# Nanobody design against a hydrogenase maturation protease

The target was a hydrogenase maturation protease from Bacilli, and the sequence used may be only one domain of it. The binding site was a largely hydrophobic stretch of β-strands, bordered by loops, a helix and a pair of acidic residues. All structures and binding effects described here were computed, not measured, and may be mistaken.

Target sequence: MKCQITETGYLQIPSEIAQRYFATGAVIAILDEHDLLIMPVNYVGAGGLILKYRNAKGDRSVLVSELLPDDVDYGPRTVEWDENALALRIPLYVK

Starting nanobody (VHH, 124 residues): QVQLQESGGGLVQAGGSLRLSCTVSGRTFDNSLVGWFRQAAGKGREFVAAMLGPIDITYHTDSVKGRFTISKDSAKNTMYLQMNSLKPEDTAVYYCAHTARPTSIRTVSSYDNWGQGTQVTVSS

The two are predicted to dock like this:
């Protein structure tokens, strides 16, 4: 599975991932060491975010720039669903 | 304001168990990251375990996985750290920490509120 980190600090989530894991569109975004975790939740509380629609296909995005360390490059990320964290895991440092 | 108070520290023999408590006042655990850090003499504070509400997902540092368990009692606004199979290297001051604006699980600077600490000493 692949996601994109844009130059402007957005995480782009393809529709296939968004439909499978993020039906509500409400998430918590948090760092775990060198990974960004996106955890689906039933409602947005303090610190929560809403995924925005990018197109009619259902591609989604969320601004994560405030979470990203300054040295994180933009570009594609190979992501996985982490069953223990109940979150999409996005490695921030890749080659 | 959020206030945290730890209890349950003490002296225990290697292989023993302790349960630390952290009572949180001022706010509930909803959408909060609550964690345990420890500081051994001459070292910085290091991450031990955390719980992220409302789903109650837990995180543990590798050296304590299988030995330490973080839990909560929401009716008492209390978080616990059950420490089993204690080793002398677990000797430290243990701090409870909290943030209502979670950004990073394992980073000291991401937690806004801290308890005063409770000493855990594990003798051989």
């Amino acid at each position: 599975m692949k996601c994109q980190i844009t130059e402007t600090g957005y995480l782009q989530i393809p529709s296939e991932i968004a439909q499978r894991y993020f039906a509500t569109g409400a998430v918590i975004a948090i760092l775990d060491e060198h990974d960004l975790l996106i955890m689906p939740v039933n409602y947005v509380g303090a610190g929560g975010l809403i995924l925005k629609y990018r197109n009619a296909k259902g591609d989604r995005s969320v601004l994560v720039s405030e979470l990203l360390p300054d040295d994180v490059d933009y570009g594609p990320r190979t992501v996985e669903w982490d069953e223990n964290a109940l979150a999409l895991r996005i490695p921030l440092y890749v080659k | 304001q959020v206030q945290l108070q730890e209890s349950g520290g003490g002296l225990v023999q290697a292989g023993g168990s302790l349960r630390l408590s952290c009572t949180v006042s001022g706010r509930t655990f909803d959408n909060s990251l609550v964690g345990w850090f420890r500081q051994a003499a001459g070292k910085g504070r290091e991450f031990v375990a955390a719980m992220l509400g409302p789903i109650d997902i837990t995180y543990h540092t590798d050296s304590v996985k299988g030995r330490f368990t973080i839990s909560k009692d929401s009716a008492k606004n209390t978080m616990y750290l059950q420490m089993n199979s204690l080793k002398p290297e677990d000797t430290a001051v243990y701090y409870c920490a909290h943030t209502a604006r979670p950004t990073s699980i394992r980073t000291v600077s991401s937690y806004d509120n801290w308890g005063q600490g409770t000493q855990v000493t594990v003798s051989s």

Numbering runs sequentially along each chain and follows no antibody scheme. In the starting model, the binder's CDR2 residues L52, I55 and I57 gathered around target M39, while binder Y59 rested on target L37. In CDR3, T103 and I105 formed backbone hydrogen bonds with target L31, and R106 made salt bridges to target D32 and E33.

Each step made several replacements in the template, meaning the best design so far, and was compared with it.

## Step 1: P54L, I55G, T103S, I105T

These four replacements were expected to reduce affinity. Glycine at binder position 55 gave up the packing on target M39, and S103 lost the contact with target L67. T105 added a hydrogen bond to target D32, while L54 only grazed the surface. The lost hydrophobic contact may have outweighed the polar gain, and the starting design remained the template.

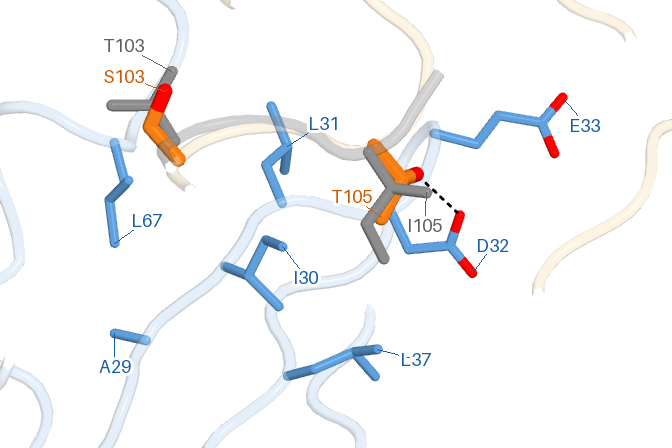
I105T and T103S near target I30, L31, D32 and L67, with old side chains in gray, new ones in orange and target residues in blue. These views use one predicted model apiece and draw its polar contacts as dashes; the text follows the consensus of the predictions, so the two can differ.

## Step 2: L52I, I105L

The modelled interface deteriorated with this pair of isomer swaps. Binder I52 kept target M39 and also reached target I30, while L105 made the same contacts as the isoleucine before it. Side-chain shape may have mattered, but the contacts did not explain the decline. Neither replacement was kept.

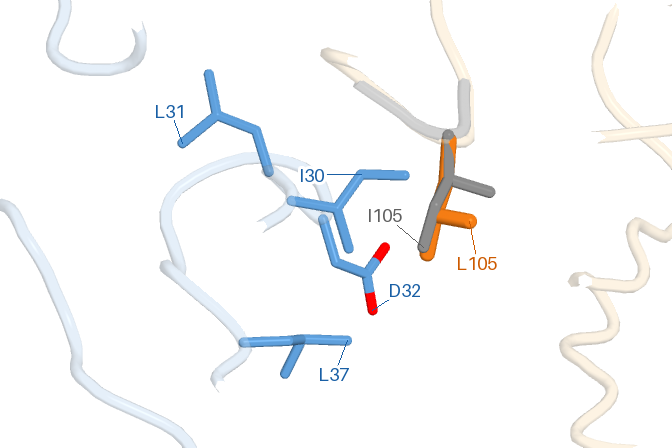
I105L beside target I30, L31, D32 and L37.

## Step 3: L52V, I55V

With valine at both CDR2 positions, the nanobody was predicted to bind better. Both smaller side chains still packed on target M39, and binder P102 in CDR3 gained contact with target I30. Trimming the two residues while keeping them hydrophobic may have let the loops settle more closely. This design became the template.

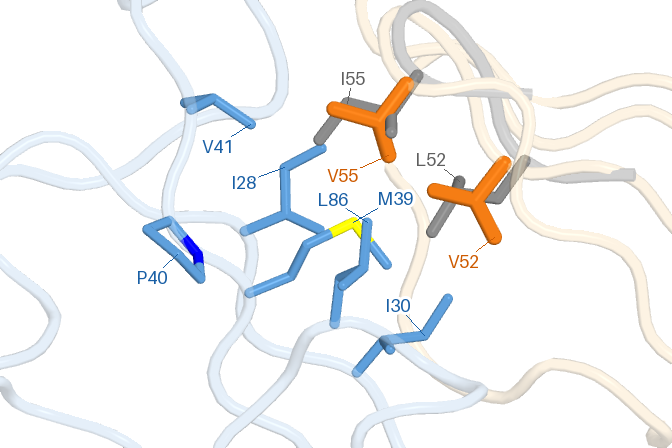
L52V and I55V near target I28, I30, M39 and L86.

## Step 4: N31Y, L33F

Two aromatic residues in CDR1 were expected to hurt considerably. Binder Y31 spread along the target loop from Y43 to A46 and hydrogen-bonded to the Y43 backbone, and F33 reached target I28 as well as I30. In CDR3, S104 gained contact with target L31, but P102 lost target I30 and T103 lost target L67. The rings may have gained their contacts by disturbing CDR3, and both were dropped.

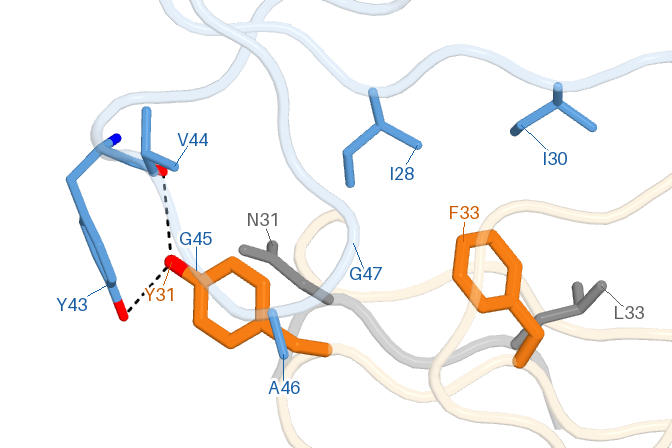
N31Y and L33F with target I28, I30 and the Y43–G47 segment.

## Step 5: I57T, T103I

This exchange was expected to enhance affinity. Binder T57 let go of target M39 but stayed on A85 and L86, where a small, partly polar side chain may suit the edge of the hydrophobic patch. I103 kept the backbone bond to target L31, although this model showed no packing on L67. Isoleucine's preference for extended backbones may have helped, but the contacts alone did not account for the gain. Both replacements entered the template.

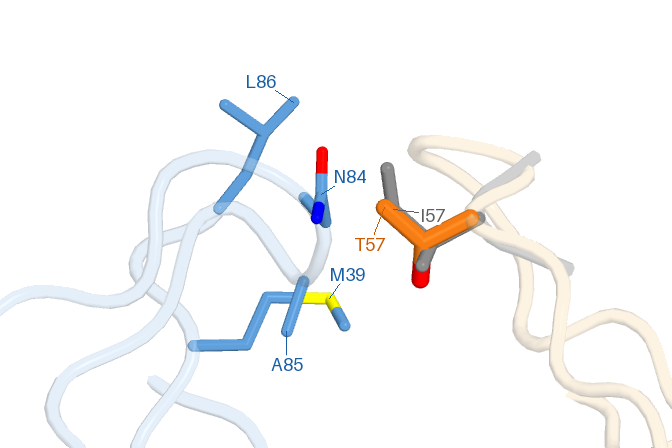
I57T beside target M39, N84, A85 and L86.

## Step 6: Y59G, I103F

The modelled interface deteriorated sharply. The binder's Y59 ring had covered target D32, L37 and A85, and glycine left no stable contact there. In the same loop, V55 came off target M39, and T57 traded target L86 for M39. F103 reached target L67 and binder N31 gained hydrogen bonds to the target backbone, but these apparently could not make up for the CDR2 losses. The template was unchanged.

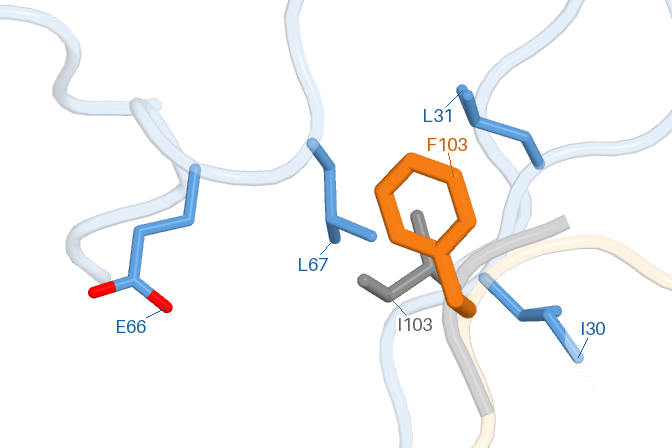
I103F near target I30, L31, E66 and L67.

## Step 7: P102S, I103L, I105V, R106K

After these four CDR3 replacements, the nanobody was predicted to bind far worse and was set aside. It could not be placed reliably on the target. In the template, this segment packed on target I30, paired with the L31 backbone and formed salt bridges to D32 and E33. Even mostly conservative changes may have been too much when concentrated there.

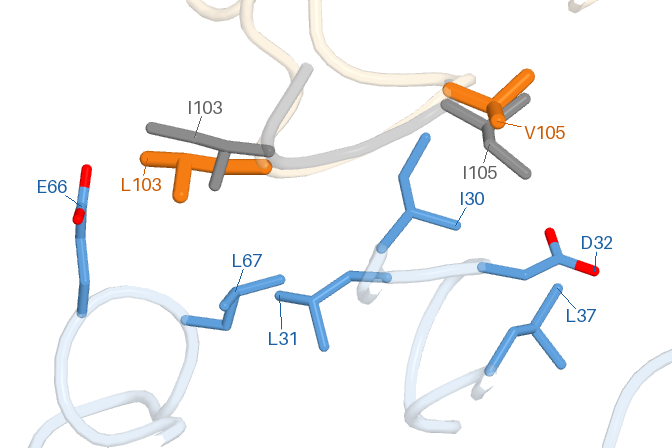
I103L and I105V, with the variant laid onto the template's pose, near target I30, L31, D32 and L67.

## Step 8: N31G, V55I, T57I, Y59R

This set was expected to reduce affinity greatly, and it was rejected. The binding position was too uncertain to read new contacts. Glycine removed the binder side chain that had touched target I28 and G45, arginine put a charge where Y59 had covered target L37, and the two isoleucines reversed earlier replacements. Any of these could have contributed.

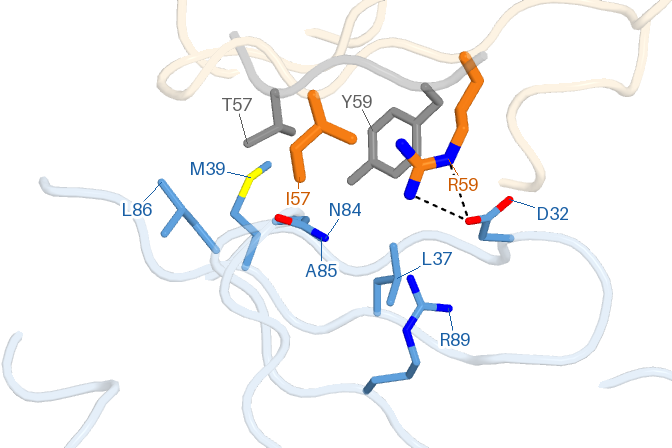
Y59R and T57I near target D32, L37, M39, A85 and L86.

## Step 9: N31F, V52T, S104W, R106N

Predicted binding was again much worse, so the template stood. No dependable model of the complex emerged. Binder T52 brought a hydroxyl to a position that had packed on target I30 and M39, and N106 removed the charge facing target D32 and E33. The new rings at binder positions 31 and 104 may also have been hard to accommodate.

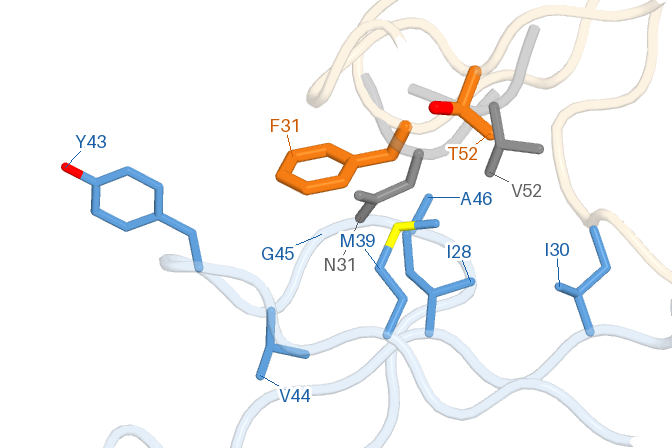
N31F and V52T, with the variant laid onto the template's pose, near target I28, I30, M39 and G45.

## Step 10: T57L, Y59F

Making these two CDR2 residues more hydrophobic was expected to hurt badly. Binder L57 gained target M39 but lost L86, while F59 kept target D32 and L37 but lost A85. Binder I103 picked up target L67. The result suggested that the fit around target A85 and L86 mattered more than added hydrophobicity, though the contact changes were modest for so large a decline. Neither replacement was retained.

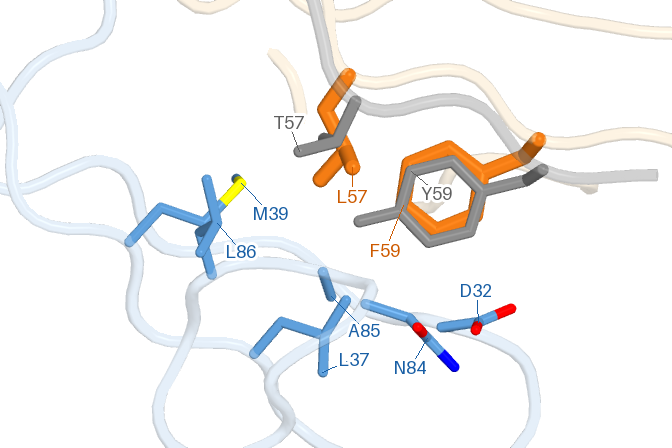
Y59F and T57L beside target D32, L37, M39, A85 and L86.

## Step 11: L33A, S104Y

This pair was predicted to bind far worse and was discarded. With no trustworthy pose, the cause could only be inferred from the template. Alanine shortened the binder side chain that had packed on target I30. Tyrosine replaced a serine that only brushed target I30 and L31, and its bulk may have disturbed the neighbouring backbone bonds.

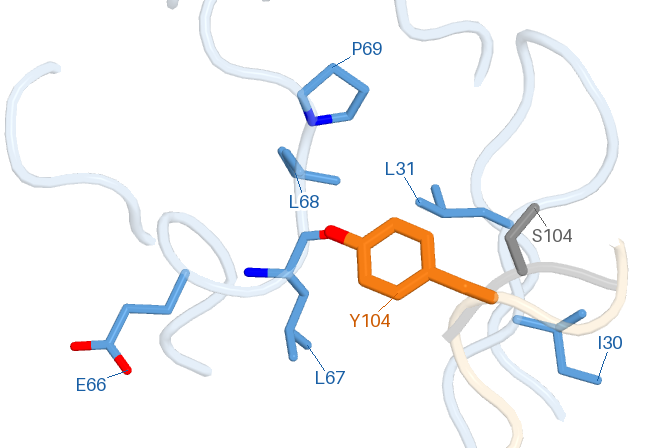
S104Y near target I30, L31, E66 and L67.

## Step 12: I103Y, R106H

The modelled interface deteriorated markedly, leaving the template in place. Binder H106 still touched target D32 and E33, but a hydrogen bond to D32 took the place of the salt bridges, as suits a shorter and mostly neutral side chain. Y103 kept its backbone bond and reached target L67. As with F103 in step 6, CDR2 contacts changed too: V55 lost target M39 and T57 traded target L86 for M39. Binder Y59 also lost target A85.

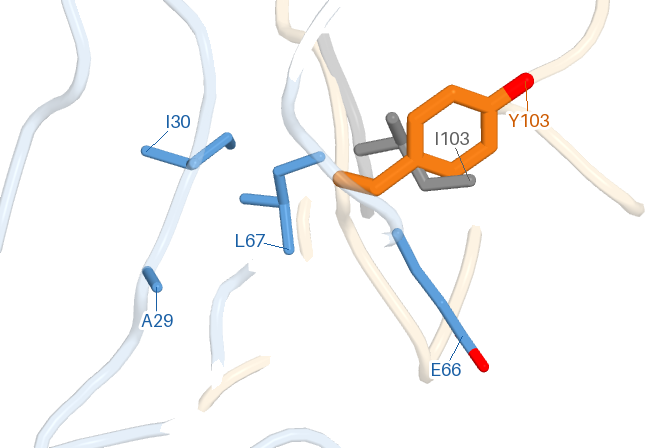
I103Y near target A29, I30, E66 and L67.

## Step 13: T57I, R106E

A large loss of affinity was expected from this pair, which was not kept. The complex could not be modelled with confidence. Glutamate put a negative charge on the binder where arginine had faced target D32 and E33, making repulsion a plausible cause. Isoleucine at binder position 57 had been compatible with a pose in earlier designs, although its share here was unknown.

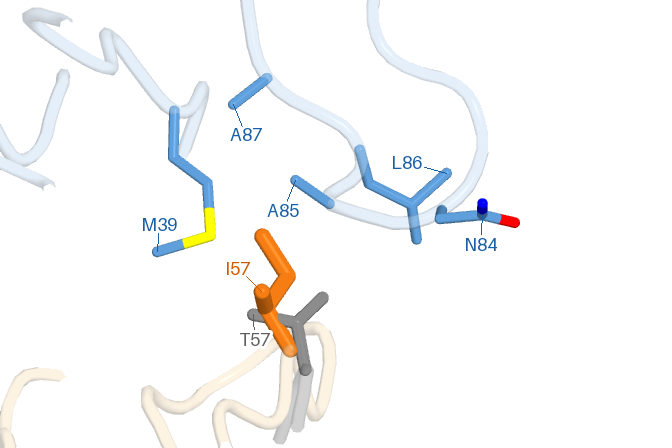
T57I near target M39, N84, A85 and L86.

## Step 14: N31F, A100F, I103V, R106Y

These replacements were expected to hurt severely and were dropped. No convincing arrangement on the target was found. Binder N31 and A100 had both lain by the target loop containing G45 and A46, so two phenylalanines may have crowded it. Tyrosine at binder position 106 also gave up the charge needed for salt bridges.

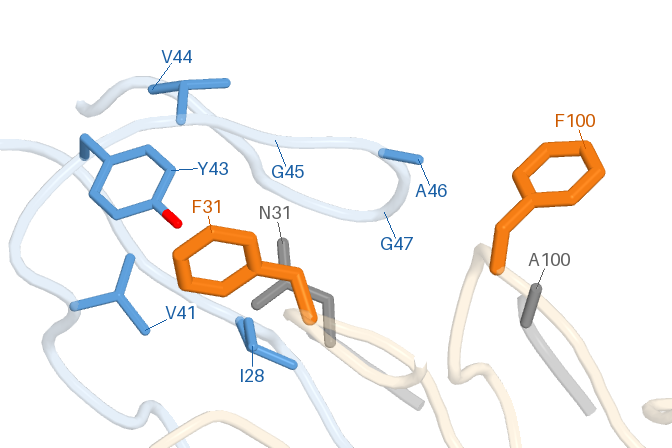
N31F and A100F near target I28, V41 and the Y43–G47 segment.

## Step 15: A100L, R106I

With two aliphatic replacements in CDR3, the design was predicted to bind much worse, and the template held. The pose was again unresolved. Isoleucine offered no charge or side-chain hydrogen bond to target D32 and E33. Leucine added bulk where binder A100 had only skimmed target A46, so light contact there need not have meant spare room.

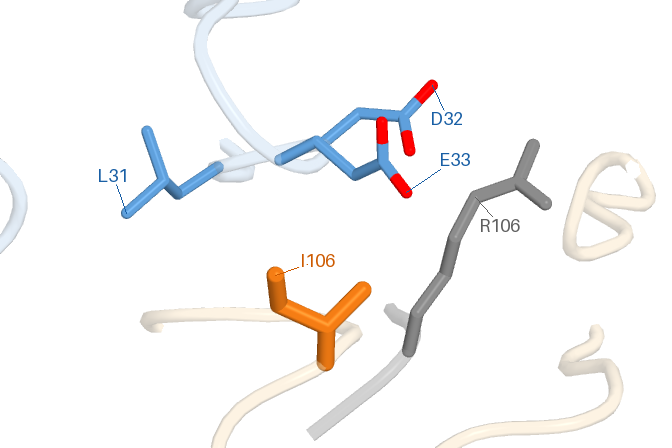
R106I beside target L31, D32 and E33.

## Step 16: G53L, P54I, D56G, S109E

The modelled interface improved with these four replacements. Binder I54 packed on target I28, whereas the proline had rested on target V41. L53, G56 and E109 made no lasting contact with the target. Removing a proline and moving the glycine may have reshaped CDR2 to bring a hydrophobic side chain onto the strand, but no single replacement could be credited. All four passed into the template.

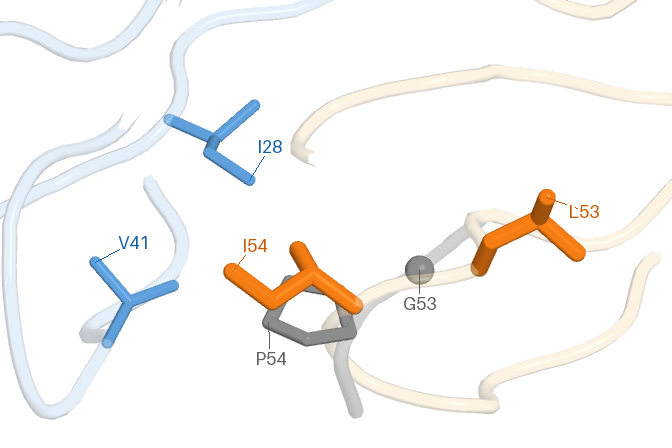
P54I and G53L near target I28 and V41.

## Step 17: T57I, I103G

This pair was expected to reduce affinity substantially and was rejected. Binder I57 added target M39 to its contacts with A85 and L86. G103 kept the backbone bond to target L31 but lost the packing that I103 now made on target L67. Binder L33 also came off target I30, while S104 gained target L31. Glycine's flexibility and lack of a side chain may have loosened CDR3.

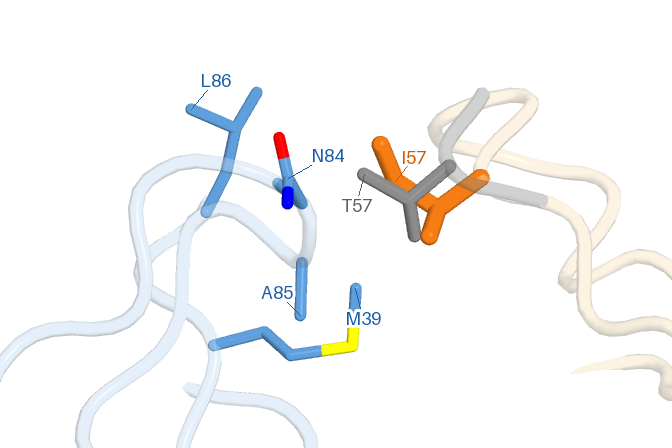
T57I with target M39, N84, A85 and L86.

## Step 18: I105S, R106K

Predicted binding became far worse, and neither replacement was carried forward. The variant had no reliable pose. Serine removed the hydrophobic bulk that binder I105 had laid on target I30 and D32. Lysine kept the positive charge but lacked arginine's broad guanidinium group, which may be better suited to engaging both target D32 and E33.

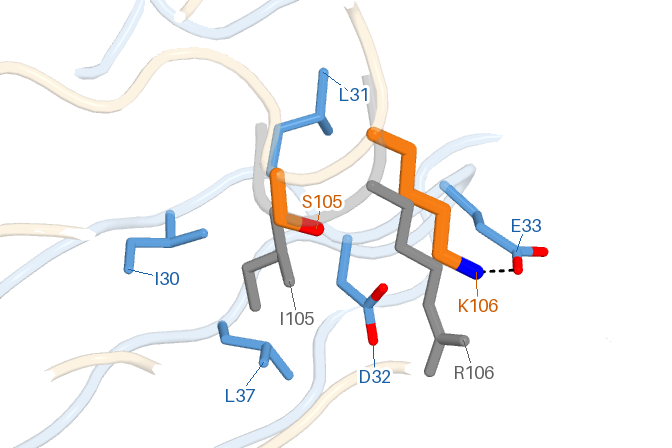
I105S and R106K near target I30, L31, D32, E33 and L37.

## Step 19: D30S, T57R, I103A, S104L

These four were expected to hurt greatly, and the template was retained. The model gave no secure placement. Arginine brought a long, charged side chain to the binder position facing target A85 and L86, alanine shortened the one that had reached target L67, and leucine enlarged binder position 104. Binder D30 had made only slight contact with target A46, so its role was unclear.

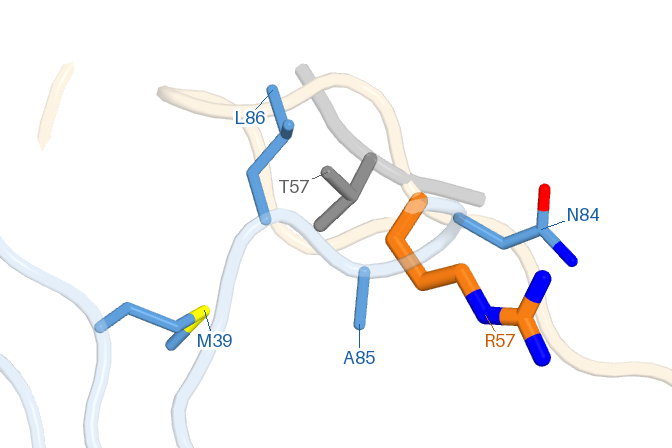
T57R near target M39, N84, A85 and L86.

## The resulting design

The best design came from step 16 and carried L52V, G53L, P54I, I55V, D56G, I57T, T103I and S109E. It was predicted to bind far better than the starting nanobody, with a confidently modelled interface.

Final sequence: QVQLQESGGGLVQAGGSLRLSCTVSGRTFDNSLVGWFRQAAGKGREFVAAMVLIVGTTYHTDSVKGRFTISKDSAKNTMYLQMNSLKPEDTAVYYCAHTARPISIRTVESYDNWGQGTQVTVSS

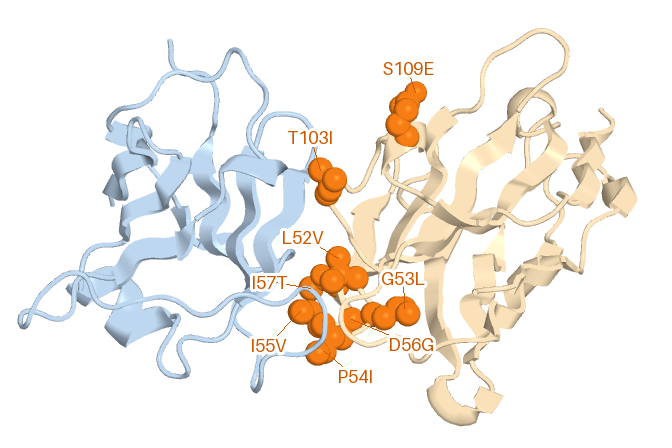
The whole final complex, with the target in pale blue, the binder in pale orange and side chains that differ from the start as orange spheres.

## What the predictions favored

Every step changed several residues, so these preferences were inferred from combinations.

In CDR3, the predictions favored backbone pairing with target L31 through isoleucines at binder positions 103 and 105, which also packed on target L67 and I30, respectively. Binder P102 added further contact with target I30. Arginine at binder position 106 suited the acidic target pair D32 and E33. Every design that replaced it fared far worse, even with lysine.

In CDR2, they favored compact valines at binder positions 52 and 55 against target M39, isoleucine at 54 against target I28, threonine at 57 against target A85 and L86, and tyrosine at 59 across target D32, L37 and A85. In CDR1, they favored keeping N31, which packed on target I28 and hydrogen-bonded to the A46 backbone, and L33 against target I30.

The changes to avoid were aromatic rings at binder positions 31, 33 and 103, added bulk at 100 and 104, larger side chains than threonine at 57, and glycine in place of the packing residues at 55, 59 and 103. Extra contacts at one position often came with losses elsewhere, and the predictions favored moderately sized side chains that let all three loops engage together.